Nanobody design against a GSKIP domain-containing protein

Target, a GSKIP domain-containing protein from Pancrustacea: MSCEEEKVLCKEQWRSEANAVIQDVSSGLLSAAVSEVLEITDGGIYINVSTLEGNKYCIELSPNGFAIVGNGFDVRDLKEKQYFETPYSLLDSLSPMYRENFYKQLSSKLEEVQKQRD

Starting nanobody, numbered sequentially along the chain: QVQLQESGGGLVQAGGSLRLSCAASEHTDSIFLRGWFRQAPGKEREFVAAIVVAPGWTYYADSVKGRFTISRDNAKRTQYLQMSSLKPEDTAVYYCAATKYTNISKISDETFYWGQGTQVTVSS

Co-folded model of the target and the binder:
Amino acid sequence: MSCEEEKVLCKEQWRSEANAVIQDVSSGLLSAAVSEVLEITDGGIYINVSTLEGNKYCIELSPNGFAIVGNGFDVRDLKEKQYFETPYSLLDSLSPMYRENFYKQLSSKLEEVQKQRD
Amino acid sequence: QVQLQESGGGLVQAGGSLRLSCAASEHTDSIFLRGWFRQAPGKEREFVAAIVVAPGWTYYADSVKGRFTISRDNAKRTQYLQMSSLKPEDTAVYYCAATKYTNISKISDETFYWGQGTQVTVSS
Repeated sequence: MSCEEEKVLCKEQWRSEANAVIQDVSSGLLSAAVSEVLEITDGGIYINVSTLEGNKYCIELSPNGFAIVGNGFDVRDLKEKQYFETPYSLLDSLSPMYRENFYKQLSSKLEEVQKQRD
Repeated sequence: QVQLQESGGGLVQAGGSLRLSCAASEHTDSIFLRGWFRQAPGKEREFVAAIVVAPGWTYYADSVKGRFTISRDNAKRTQYLQMSSLKPEDTAVYYCAATKYTNISKISDETFYWGQGTQVTVSS
């Protein structure tokens, strides 16, 4: 279901989208979880991340993409939002170790694709 | 379904240069990773280069590092492989590839879209 159709399940769709993002990026982070403090709305959802460097951020996922909204869990202390199209570009801006870990994982998978011919 | 169109292959002398292009035929905002593989007759398919579309991270096989450069034009949804200092062992059919899958653990041969291939022949 789509929040564009304004159905009862829009908040559930945002949680599902956030969980998919978390699953995609968690291996490159110390932690990632949906905020239990900041309310999910039709306009988006908040994700708390702790980078491998140990830095903590609050990230907004919305129809406009991904934005850093806080320098800590469960906070929206940043006045201006810079939107990133993907979580990878956002995390690259915050965490050099995220990019290095991503490279290691991707290289392993490309080796698998190189060998597989199903 | 995404269609990929390679161009720019051909015959080139050793030491020469060639630029391959790969255009996506459909309007799709969801391409996560673009890449190039190659296959010489009687050999396994070999990874050559890849780029994560945003933020533009690049990866190269050791055999081509320093000689090949992958790049993109986001506005045209086109990826390029600039090949320099070509050697006879670079002779192969070059395949453009792309995937929408952002979860690295699910990336496999079956999740890639593949082009038809373009022949590169490097003569001595």

Nothing was assayed; all structures and effects on binding are a model's predictions.

Step 1. With Y59F in CDR2, predicted binding rose. The tyrosine had rested against target Y103 and L106, and the phenylalanine kept both and added target F102. This hydrophobic helical surface probably suited a ring with no hydroxyl to desolvate. Although binder W57 lost its hydrogen bond to target D92, the variant became the baseline.

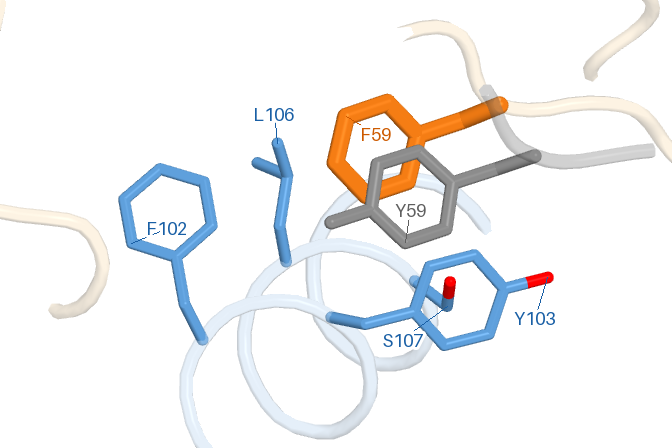
Y59F, with the old side chain in gray, the new one in orange, and target F102, Y103, L106 and S107 in blue. In every panel, a dashed line is a polar contact in that particular model; the discussion ignores those that don't recur across predictions.

Step 2. F59K in CDR2 and D109N in CDR3 were evaluated together and hurt predicted binding. The model could not place the binder reliably, so there were no new contacts to read. A charge replacing the ring against target F102, Y103 and L106 seemed the likelier cause, since binder D109 had only grazed the target. Neither edit was kept.

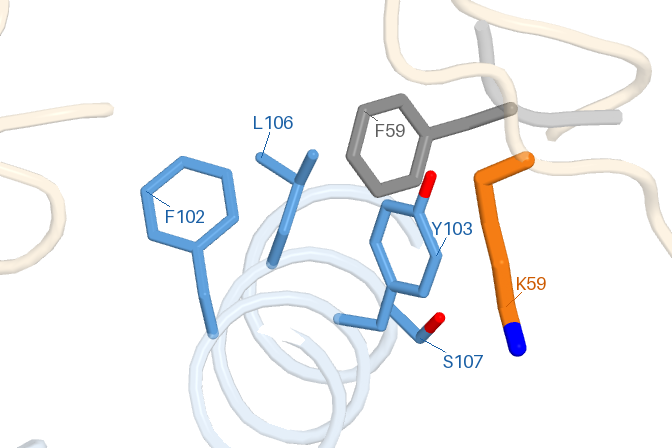
F59K beside target F102, Y103, L106 and S107.

Step 3. The L33Y variant, in CDR1, was predicted to bind worse and was dropped. The leucine had sat against target L106, whereas the tyrosine gave no dependable complex. A larger, more polar side chain may have fitted poorly against the helix.

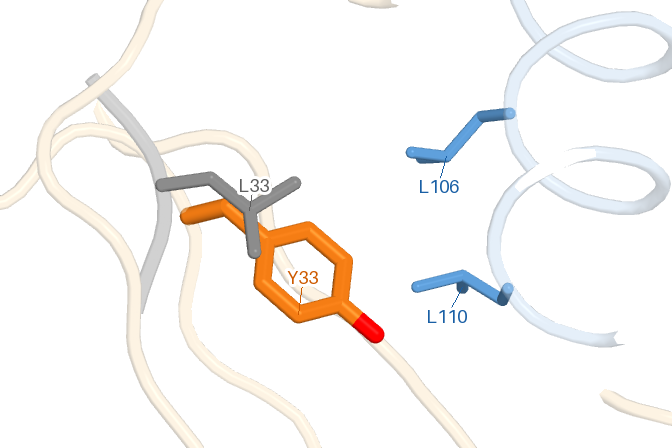
L33Y with target L106 and L110.

Step 4. Given D109N alone, predicted binding stayed level, and the baseline stood. The aspartate had brushed target V113, Q116 and R117, and the asparagine brushed the first two. The charge apparently mattered little, which pointed to F59K as the trouble in step 2.

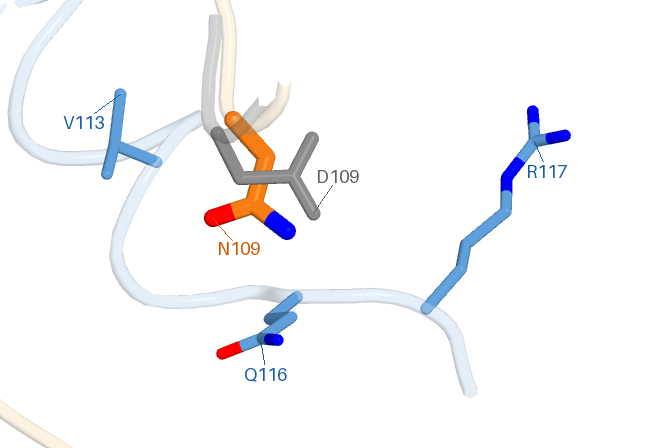
D109N near target V113, Q116 and R117.

Step 5. F32P in CDR1 with S105N in CDR3 neither helped nor hurt modelled binding. The proline gave up most of the ring's packing against target Y88 and F102, and binder position 105 lost its backbone hydrogen bond to target K109. New contacts from binder A54 and P55 to target T86, Y88 and D92 may have compensated. The pair was not adopted.

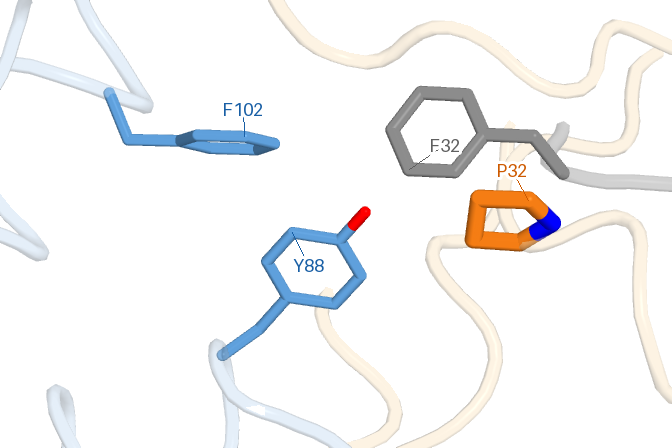
F32P with target Y88 and F102.

Step 6. The variant carrying T102S and D109P, both in CDR3, was predicted to bind about the same and was set aside. The serine kept the threonine's hydrogen bond to target D24 and added one to target Y88, while the proline settled more closely against target V113 and Q116. The contacts did not explain why these additions brought no gain.

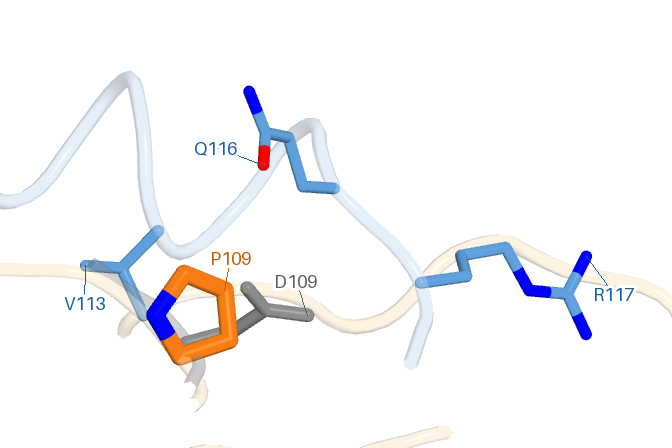
D109P near target V113, Q116 and R117.

Step 7. With S105L in CDR3, predicted binding rose sharply. The serine had offered only a backbone hydrogen bond to target K109. The leucine preserved it and also lay across target S27 and Q105, probably covering surface that serine was too short to reach. Binder I104 lost its packing against target K109, but the variant became the baseline.

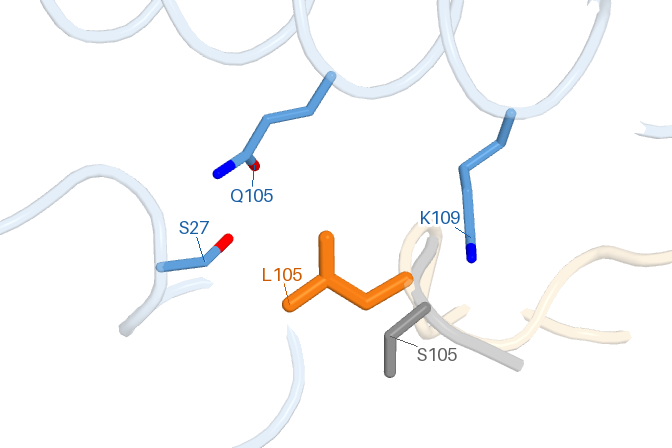
S105L with target S27, Q105 and K109.

Step 8. I107F in CDR3 hurt predicted binding badly and was rejected. The isoleucine had only skimmed target L106, K109 and V113. The ring engaged target L106, but binder L105 came away from target S27 and Q105, suggesting that the added bulk displaced a more valuable part of the loop.

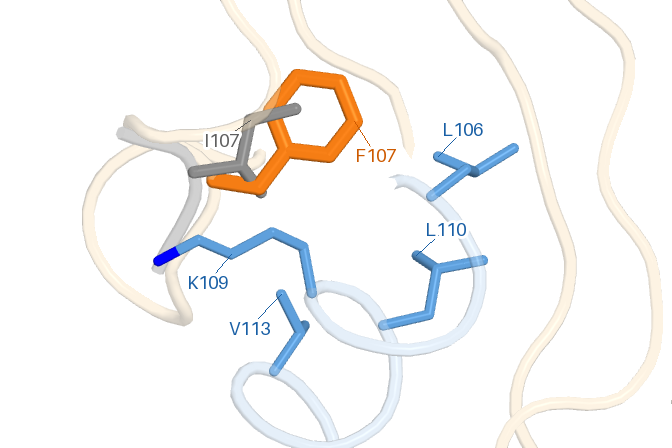
I107F with target L106, K109, L110 and V113.

Step 9. The L33F variant was predicted to bind far worse and was discarded. The ring met target L106 as the leucine had, but binder L105 lost contact with target Q105, and gains elsewhere did not rescue the design. With tyrosine also unfavorable here, ring size or shape was a likelier problem than the hydroxyl.

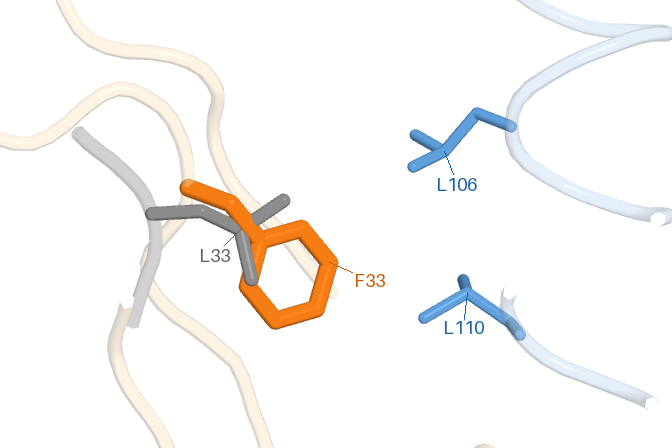
L33F with target L106 and L110.

Step 10. Given L105Q and F112M in CDR3, predicted binding dropped steeply, and neither was kept. The glutamine retained the backbone hydrogen bond to target K109 but lost the packing against target S27 and Q105. The methionine met target V113 much as the phenylalanine had. Losing the leucine was the more visible change, though the two effects could not be separated.

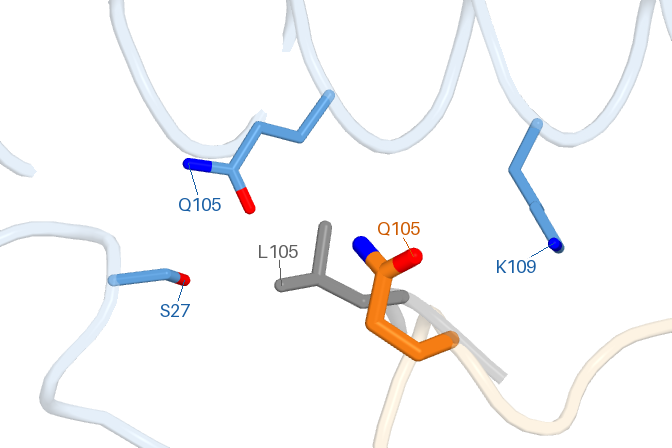
Binder edit L105Q with target S27, Q105 and K109.

Step 11. The reversion F59Y hurt modelled binding, so phenylalanine stayed. Both rings contacted target F102, Y103 and L106, although with tyrosine, binder L105 slipped off target S27. The preference seen in step 1 therefore seemed to reflect the hydroxyl more than an extra contact with target F102.

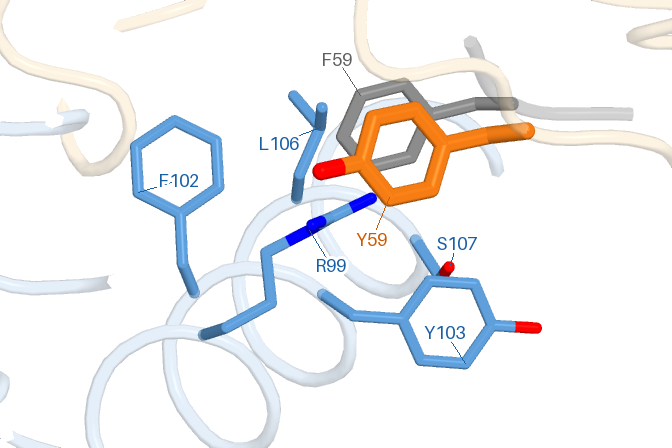
F59Y among target R99, F102, Y103, L106 and S107.

Step 12. The I104R variant, in CDR3, was predicted to bind much worse and was dropped. The isoleucine had nestled against target F102 and L106, whereas the arginine merely grazed target D24. Binder T102 and L105 also lost their hydrogen bonds to target D24 and K109, respectively. Replacing a hydrophobic anchor with a charge probably unseated this stretch of the loop.

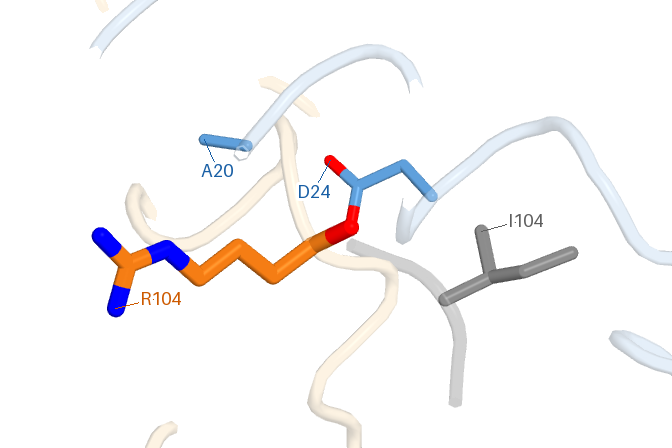
I104R near target A20 and D24, with the old binder laid onto the new pose.

Step 13. With F112Y, predicted binding fell sharply, leaving the baseline unchanged. The phenylalanine had pressed against target V113, but the tyrosine made only glancing contact with target L110 and V113. Binder W114 lost that valine too, so the hydroxyl may have disrupted the nonpolar cluster around it.

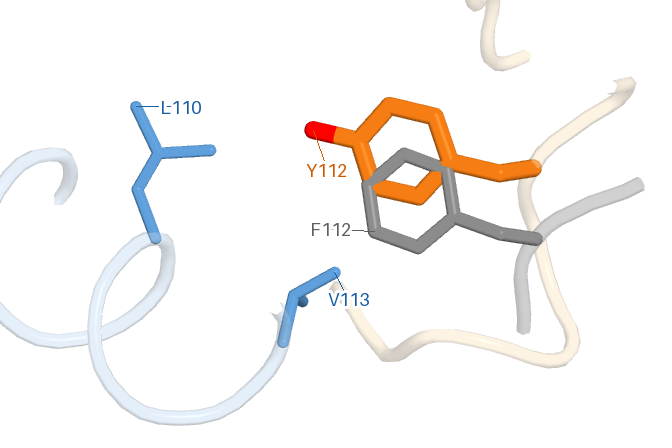
F112Y with target L110 and V113.

Step 14. F32Y and I104W, evaluated together, greatly hurt predicted binding and were rejected. The ring at binder position 32 shifted from target Y88 to T86. The tryptophan kept target F102 and L106 and reached Q105 and K109, while binder L105 lost target S27 and Q105. Crowding of the leucine was plausible, but neither edit was tested alone.

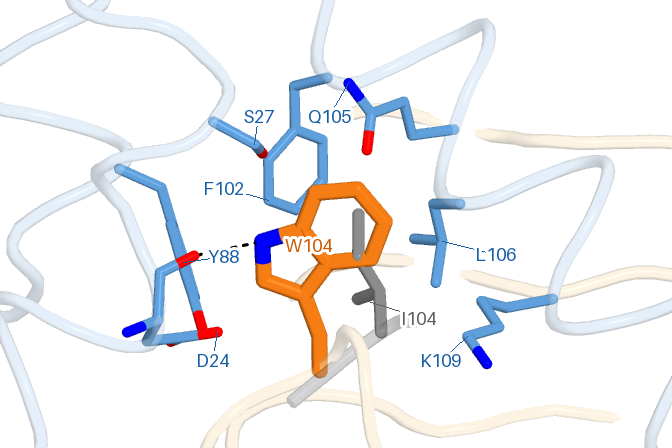
I104W among target D24, S27, Y88, F102, Q105, L106 and K109.

Step 15. The variant with P55V in CDR2 and D109Y in CDR3 was predicted to bind better and became the baseline. The valine touched target Y88 more lightly than the proline had. Where the aspartate had engaged only target Q116, the tyrosine lay along target V113, Q114, K115 and Q116. A broad ring covering this loop was the likelier source of the gain, though no variant isolated it.

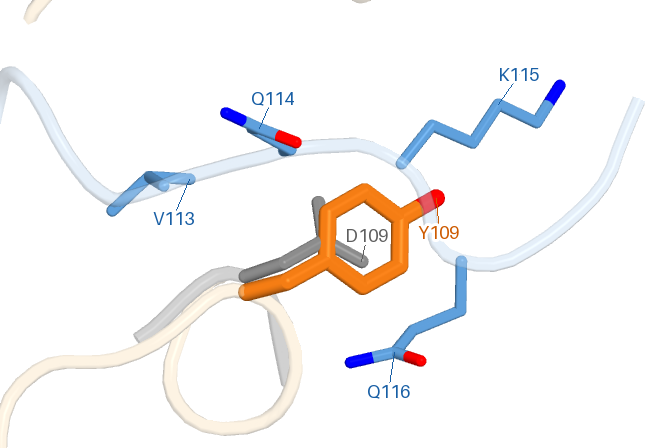
D109Y alongside target V113, Q114, K115 and Q116.

Step 16. Given L105Y, predicted binding dropped, and leucine was retained. The tyrosine preserved the contacts with target S27, Q105 and K109 and even added a hydrogen bond to that serine, so the contacts did not explain the loss.

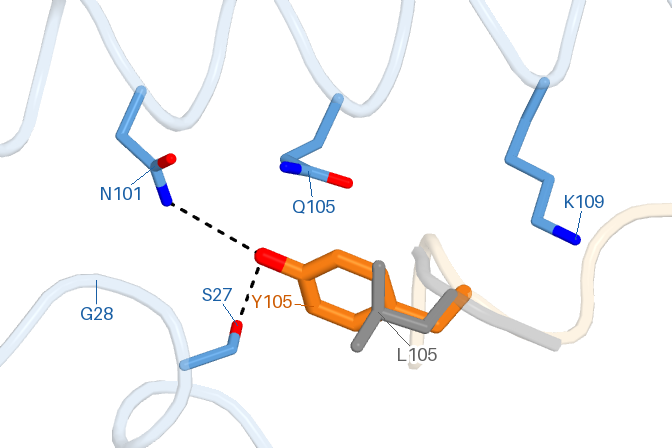
L105Y with target S27, G28, N101, Q105 and K109.

The best design carried P55V, Y59F, S105L and D109Y. Its interface was modelled with confidence, and it was predicted to bind far better than the starting nanobody.

Final sequence: QVQLQESGGGLVQAGGSLRLSCAASEHTDSIFLRGWFRQAPGKEREFVAAIVVAVGWTFYADSVKGRFTISRDNAKRTQYLQMSSLKPEDTAVYYCAATKYTNILKISYETFYWGQGTQVTVSS

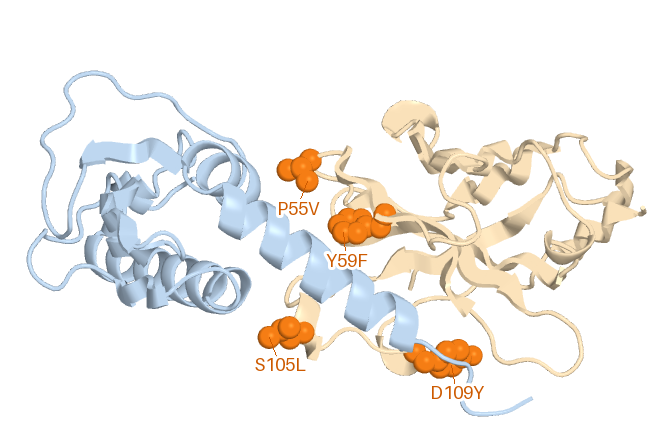
The final complex, with the target in pale blue, the binder in pale orange and the side chains changed from the start as orange spheres.

Overall, the predictions favored closely fitted nonpolar side chains along the target surface formed by F102, Y103, L106, L110 and V113. On the binder, that meant aliphatic residues at L33 and I104 and rings without hydroxyls at F59 and F112. The largest gain came from binder L105 lying across target S27 and Q105. Binder Y109 along the target's terminal loop was also favored, at least together with V55. Around these, binder W57 covered target Y88, D92, R99 and F102, and either threonine or serine at binder position 102 supplied a hydrogen bond to target D24.

The predictions disfavored positive charge at binder positions 59 and 104, tyrosine at 59 and 112, and aromatic rings at 33, 105 and 107. Added contacts did not reliably help, and most of the large predicted losses came with binder L105 losing some of its packing, so an edit's effect on the rest of the interface deserved as much attention as its own contacts.